Mutating a minibinder against an Abi family protein

The target was an Abi family protein from Pseudoalteromonas: MQFPKAPITFAKQVDLLEERGLVINDKEAAAFYLSHINYYRLGTYWWSFFEDHQNHTFKSGTTFEQVLNLYSFDRELRLLLLDAIERIEVSLRTQWAYHLAKKHGSHAHLNPTAFTSKFSHNDFVSNICAEIQRTSDTNIKKQNYKYNEKTPAIWIVAEVMSFGWLSRSYAKPLGSNLDFRL

The starting binder was a 63-residue pair of helices: MEIKELRKELKDLMKKVDKLVKRMKKYAEKFGNPELVDRISKRVDKYRKGIEKFLKKLEKIEE

The two are predicted to dock like this:
């Protein structure tokens, strides 16, 4: 549903939620949270508390506190999972570059025999070249051309690769891409 | 050092996730959307299993 032509006050938003059956024990506090979280953002959380999704009426006994706690839970969970994903990604990039370079040399990523036959190596190399061209770090580009190599060494390449390509490039499958989004 | 430390850090993060899910389940029982919390718990279990599977594969790379 689109936003009305004229904005409604946060106090009016509280009144609308009460008309739909939401129990609001502290209207001033609810208006404060609506002023900082956005009506439509909170809407993604109260949707699950509707008894009637067509008429937007809440299940009996649903409180604003329940909606706010769900929002807070989801935000905290998302931050923890993003932290976990980042740590995994950094470790994977480091270990990938280290073990491939140790076994196949500083430009192991350019050697198709370092990968399984199912791996789309030509597309992989093309993506690497595109990511290098896209980077704003001129030191990476200067290092690449200075040594007359097609790309920088693998430990620099590992920092610019997309996570999807990194995950697919391991000699043994790491499983499907990790998806920590809800 | 790196993979063992990563495992420890992710284990600690998943303990925080577990506490958060327990808190939400307790809250939902009091205030009435246990179905949604159950769906969230199942997704968290999927992520937990994925993290453990991924860490085991990282550990095997050193072999």
């Amino acid at each position: 549903m689109q936003f009305p032509k004229a904005p409604i006050t946060f106090a009016k938003q509280v009144d609308l939620l009460e008309e739909r059956g939401l129990v609001i024990n502290d209207k001033e506090a609810a208006a404060f949270y609506l002023s900082h979280i956005n009506y439509y953002r909170l809407g993604t959380y109260w949707w699950s508390f509707f008894e009637d999704h067509q008429n937007h009426t809440f299940k009996s006994g649903t409180t604003f506190e329940q909606v706010l706690n769900l929002y807070s839970f989801d935000r905290e969970l998302r931050l923890l999972l993003l932290d976990a994903i980042e740590r995994i990604e950094v470790s994977l990039r480091t270990q990938w570059a280290y073990h491939l370079a140790k076994k196949h040399g500083s430009h192991a990523h350019l050697n198709p025999t370092a990968f399984t036959s199912k791996f789309s190596h030509n597309d992989f190399v093309s993506n690497i070249c595109a990511e290098i061209q896209r980077t704003s770090d001129t030191n990476i580009k200067k290092q690449n051309y200075k040594y007359n190599e097609k790309t920088p060494a693998i430990w620099i390449v590992a920092e610019v690769m997309s996570f999807g390509w990194l995950s697919r490039s391991y000699a043994k499958p790491l499983g499907s891409n990790l998806d920590f989004r809800l | 050092m790196e993979i063992k430390e990563l495992r420890k850090e992710l284990k600690d993060l998943m303990k925080k996730v577990d506490k958060l899910v327990k808190r939400m389940k307790k809250y939902a029982e009091k205030f009435g959307n246990p179905e949604l919390v159950d769906r969230i718990s199942k997704r968290v279990d999927k992520y937990r299993k994925g993290i453990e599977k991924f860490l085991k594969k990282l550990e095997k790379i050193e072999e």

The site ran along a target helix, with a hydrophobic stripe of Leu70, Phe73, Leu77, Leu81, Ile88 and Leu92 bordered by polar residues such as Asn69, Glu76 and Arg87. Every structure and outcome here came from computation, and none was measured in a lab.

Let us begin with M24L, in the binder's first helix, where methionine lay against the target's Leu70 and Phe73. The result was a predicted loss. No reliable pose emerged, so the contacts offered no explanation.

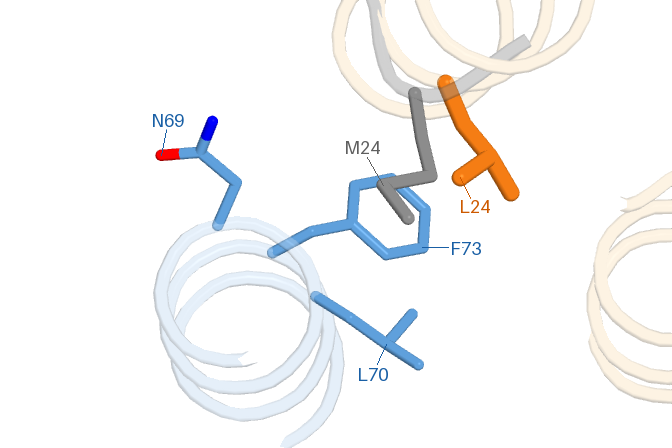
M24L near target Leu70 and Phe73, with the old side chain gray, the new one orange and target residues blue. The close-ups each come from a single predicted structure, whose polar contacts are dashed; the text goes by what most predictions agree on, which may be fewer bonds.

Y27F removed the hydroxyl from a binder tyrosine that hydrogen-bonded to target Asn69. Predicted binding was about the same, and the starting design remained the current lead. Phenylalanine touched target Phe49, Gln66, Asn69 and Phe73, perhaps making up for the missing bond.

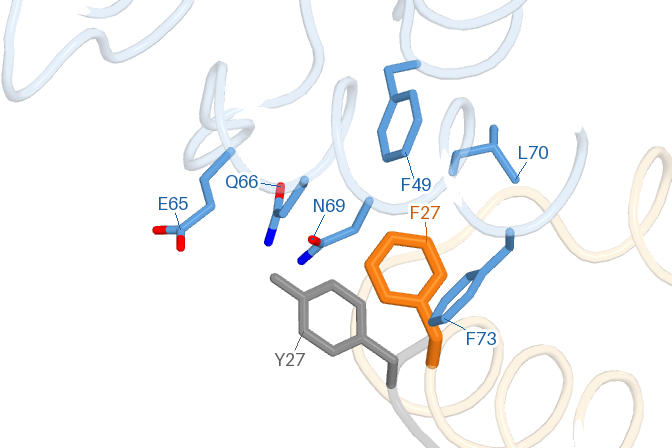
Y27F with target Phe49, Gln66, Asn69 and Phe73.

K16E/R23V/Y27W/F54W changed residues that had met the target at Leu80, Glu76, Asn69 and the patch around Ile88, respectively. The combination was expected to reduce affinity. Its placement was uncertain, and no single mutation could be blamed.

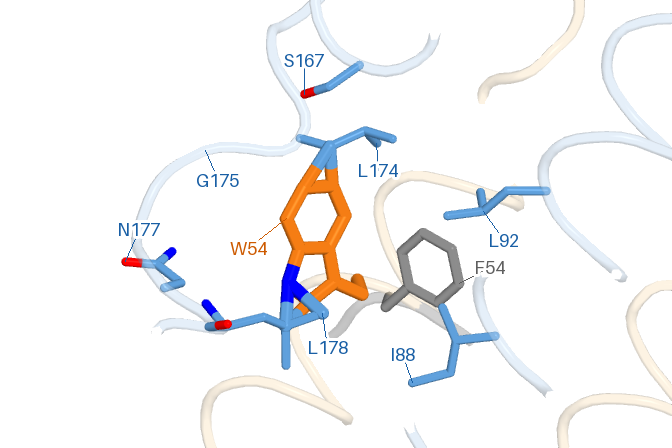
F54W beside target Ile88, Leu92, Leu174 and Leu178.

L20I reshaped a leucine nestled among target Phe73, Glu76 and Leu77. The prediction hardly moved, although the pose was too doubtful to read contacts from. Leucine stayed.

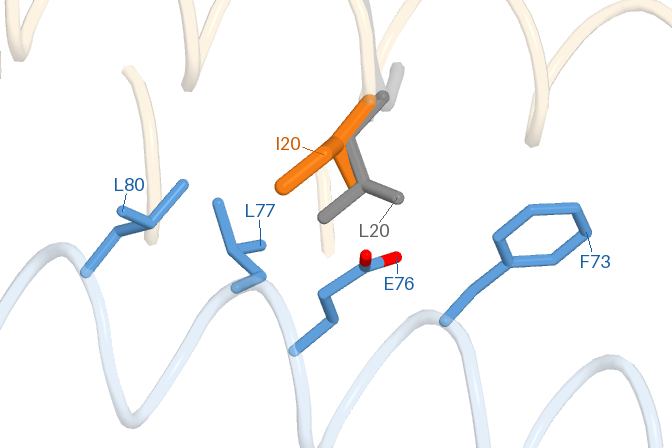
L20I among target Phe73, Glu76 and Leu77.

V21A trimmed a valine resting on target Phe73. Expected affinity was essentially unchanged, and the mutation was set aside. Alanine still reached Phe73, which may have sufficed, though contacts elsewhere disappeared, including binder Arg23's salt bridge to target Glu76.

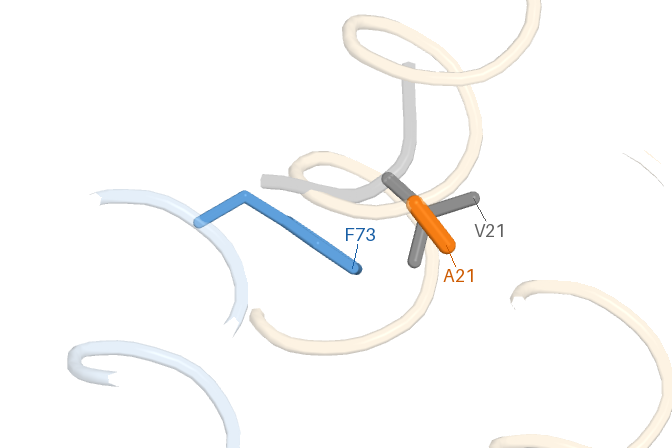
V21A next to target Phe73.

V21P put proline at that same contact with Phe73. Predicted binding was weaker, with no dependable pose. Proline lacks the backbone hydrogen that valine and alanine donate within a helix, so it probably disturbed the fold.

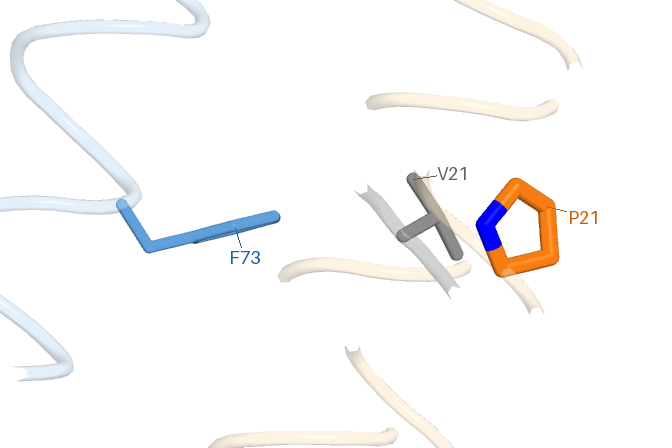
V21P laid onto the earlier design's pose, beside target Phe73.

L20Y returned to the leucine facing target Phe73, Glu76 and Leu77. It brought a predicted loss, and the binder could not be placed with confidence. Since isoleucine had been tolerated, tyrosine may have been too bulky or polar here.

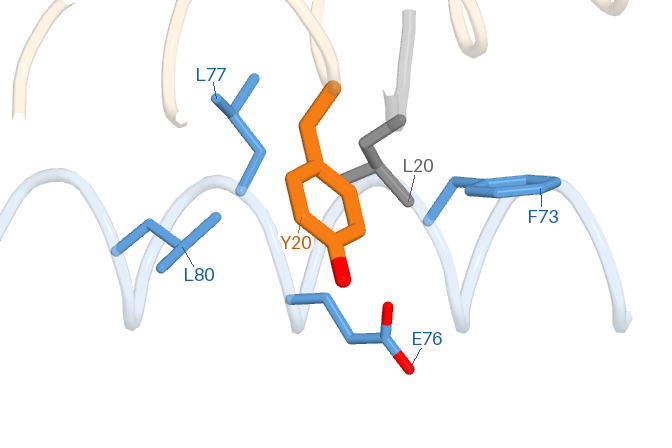
L20Y with target Phe73, Glu76 and Leu77.

In L6Y/L13Y/K16G/E62A, both leucines had lain beside target Arg87, the lysine had touched Leu80, and the glutamate had grazed His99. This design was expected to bind more weakly, and its pose was unresolved. Crowding by the tyrosines or a helix loosened by glycine was plausible, but neither was tested alone.

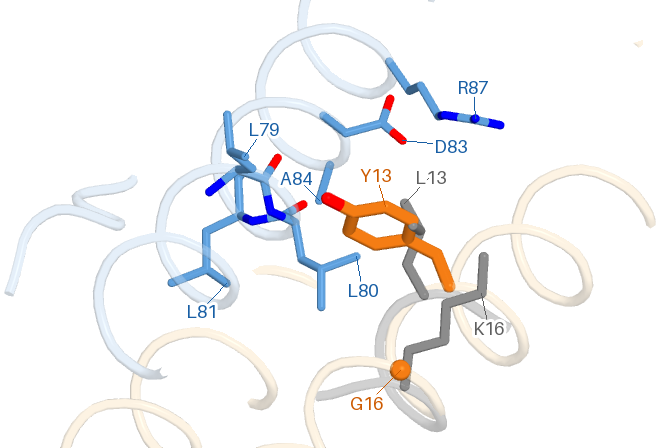
L13Y/K16G laid onto the earlier design's pose, near target Leu80, Asp83, Ala84 and Arg87.

G50Y added a side chain in the second helix, where glycine only brushed target Leu178. The predicted gain was large, and this became the current lead. Tyrosine lay against target Asn177 and hydrogen-bonded to its backbone. Other binder residues picked up target Ile85, Ser91 and Gln95, although the salt bridge to Glu76 was lost. The ring likely filled empty space, and replacing glycine may also have steadied the helix.

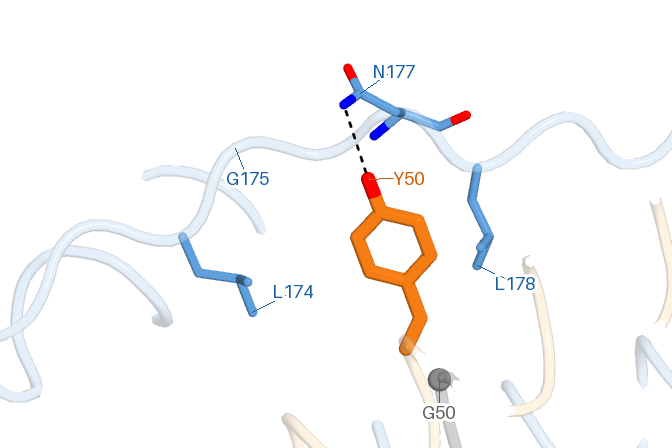
G50Y near target Asn177 and Leu178.

M24L was then tried on this background, where methionine still touched target Leu70 and Phe73. Again, predicted binding was weaker. Leucine kept Phe73 but lost Leu70, suggesting that methionine's reach was useful in this setting.

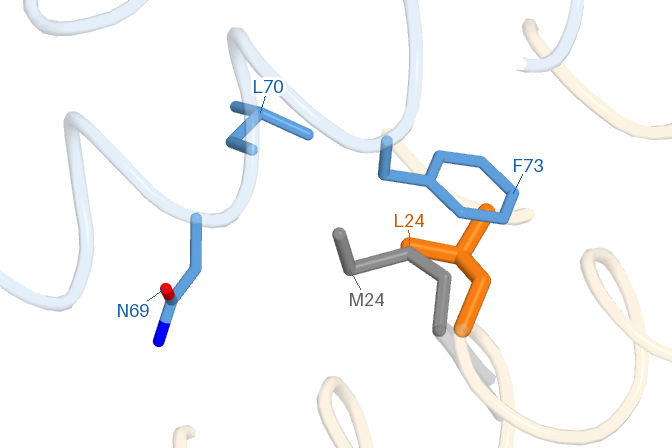
M24L beside target Asn69, Leu70 and Phe73.

N33P changed the loop between the binder's helices, where asparagine hydrogen-bonded to target Ser48. It was expected to enhance affinity and joined G50Y in the current lead. Proline settled against target Ser48 and Phe49, while other binder residues gained target Tyr45, Asp74 and Leu77. A stiffer turn may have seated both helices better.

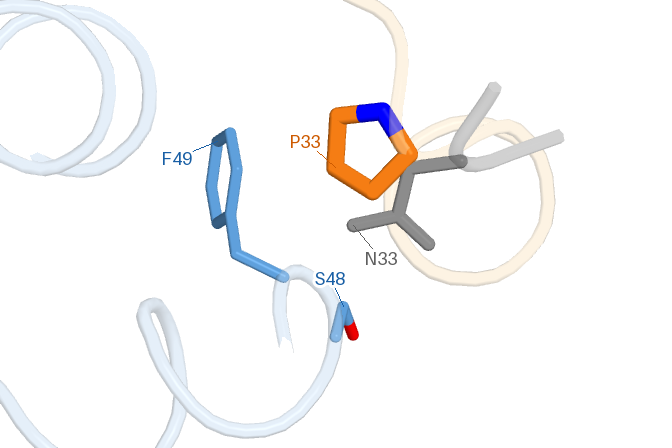
N33P with target Ser48 and Phe49.

E9L/M24F/Y27H/K57E altered a salt bridge to target Arg87, packing against Phe73, a hydrogen bond to Asn69 and a glancing contact near Tyr170. A large predicted loss followed. Binder Phe24 reached target Leu70 and Phe73, and binder Glu57 bonded to target Ser176, but the new leucine scarcely met Arg87 and the histidine found no lasting partner. Those losses may have outweighed the additions, though none was isolated.

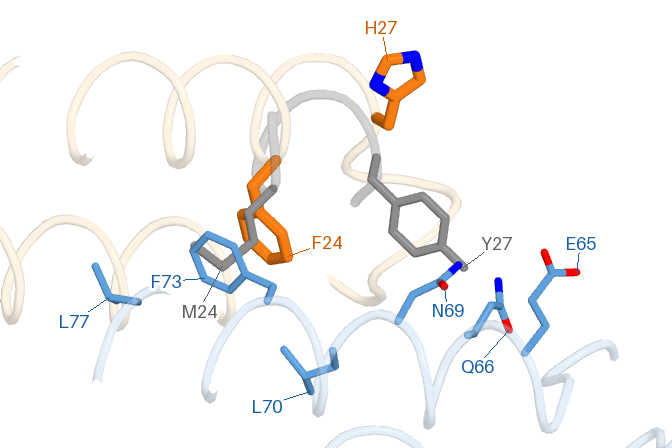
M24F/Y27H near target Asn69, Leu70 and Phe73.

L20E/Y27E/Y47E/F54Y replaced residues lying on target Leu77, Asn69, Leu81 and Ile88, respectively, among other contacts. Predicted binding was far weaker. In the binder, Glu20 kept only target Phe73, Glu27 disengaged, Glu47 stayed on target Leu81, and Tyr54 added a hydrogen bond to target Ser167. Placing several charges along a hydrophobic stripe was a likely collective cost.

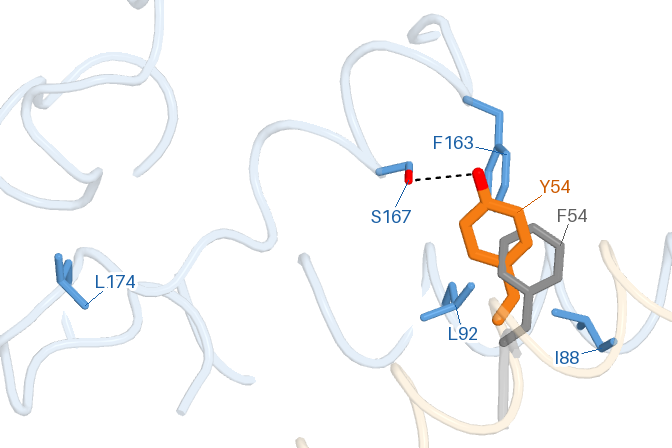
F54Y among target Ile88, Leu92, Phe163 and Ser167.

F54N swapped the ring covering target Ile88 and Leu92 for a small amide. The change was predicted to be roughly neutral and was not kept. Asparagine touched both residues, and binder Lys57 gained a hydrogen bond to target Ser167, so the ring appeared dispensable.

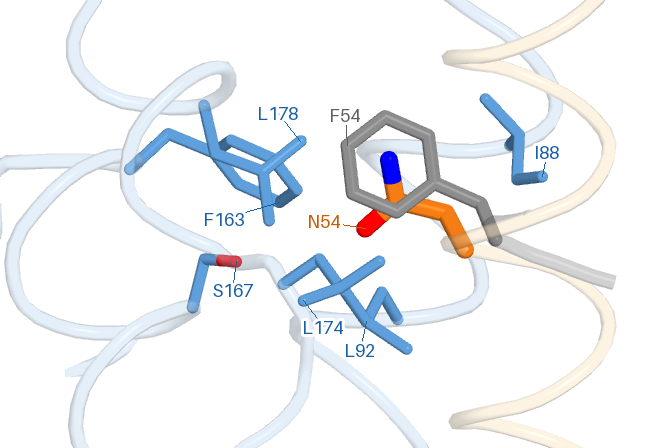
F54N with target Ile88, Leu92 and Ser167.

I61M lengthened a side chain near the binder's end that met target His99 and Tyr170. Expected affinity held steady, and the current lead stood. Methionine also reached target Leu92 and Gln95, so broader contact alone did not account for the outcome.

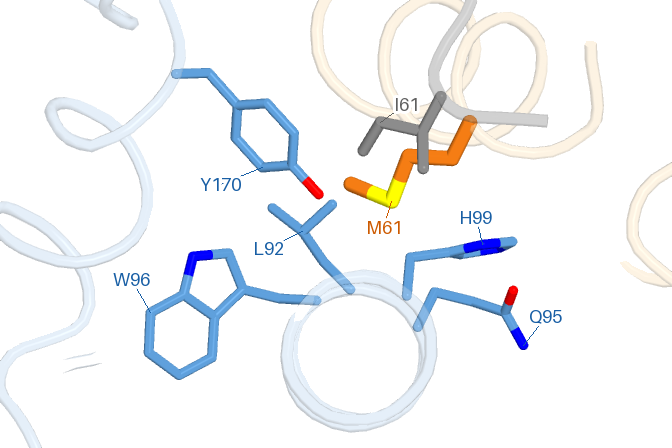
I61M near target Leu92, Gln95, His99 and Tyr170.

E9Q/L20I/Y27F/R43D changed the residues forming salt bridges to target Arg87 and Asp74, along with the leucine and tyrosine beside target Phe73. There was no clear predicted gain or loss, and nothing was carried forward. Glutamine hydrogen-bonded to Arg87, isoleucine and phenylalanine stayed on Phe73, and aspartate made no stable contact. Binder Arg23 regained its bridge to target Glu76, possibly compensating.

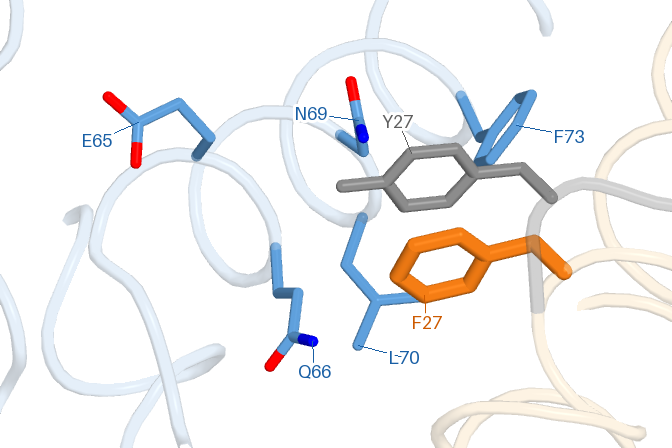
Y27F beside target Gln66, Asn69 and Phe73.

M24L/Y47D/K57I/I61M replaced a methionine on target Phe73, a tyrosine on Leu81, a lysine skimming Tyr170 and an isoleucine against His99 and Tyr170. Together they gave a predicted gain and became the current lead. Binder Leu24 retained target Phe73, and Asp47 touched target Leu81 and Ile85. Binder Ile57 rested on target Tyr170, while Met61 spread across target Leu92, Gln95, Trp96 and Tyr170. Better hydrophobic cover around Tyr170 may have helped, but no mutation earned separate credit: alone, M24L had been unfavorable and I61M neutral.

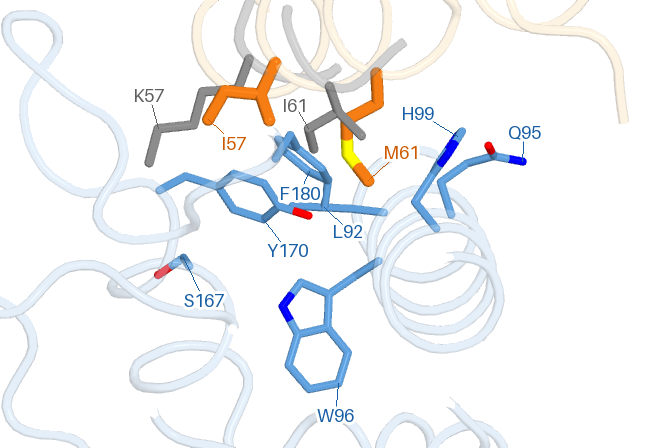
K57I/I61M with target Leu92, Gln95, Trp96, His99 and Tyr170.

That design, M24L/N33P/Y47D/G50Y/K57I/I61M, was the best overall, with a confidently modelled interface and far stronger predicted binding than the start: MEIKELRKELKDLMKKVDKLVKRLKKYAEKFGPPELVDRISKRVDKDRKYIEKFLKILEKMEE

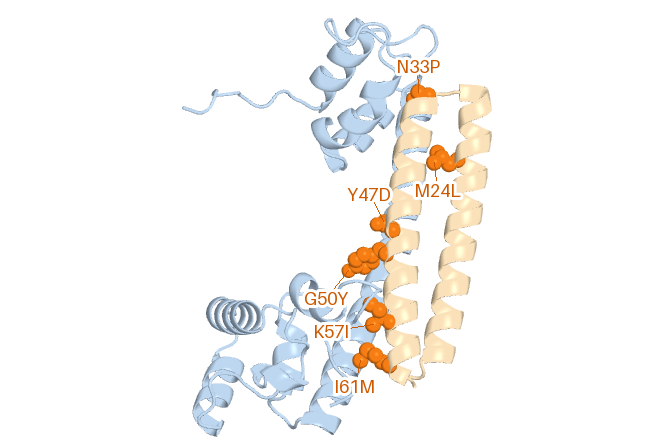
The whole final complex, with the target pale blue, the binder pale orange and side chains that differ from the start as orange spheres.

So what did this target want? The predictions favored hydrophobic cover along its stripe, supplied by binder Leu13, Val17, Leu20, Val44, Ile51 and Leu58. The clearest single improvements were tyrosine at binder position 50, which ended up against target Ile85 and hydrogen-bonded to Glu89, and proline at loop position 33. Hydrophobic side chains at 57 and 61 were favored as part of a combination.

Elsewhere on the binder, the predictions accepted leucine or isoleucine at 20, tyrosine or phenylalanine at 27, phenylalanine or asparagine at 54, and a polar partner for target Arg87 at 9. Position 24 preferred methionine to leucine when changed alone. They argued against proline at helical position 21, tyrosine at 20, and several acidic residues together on the stripe, even though the best design accommodated an aspartate at 47.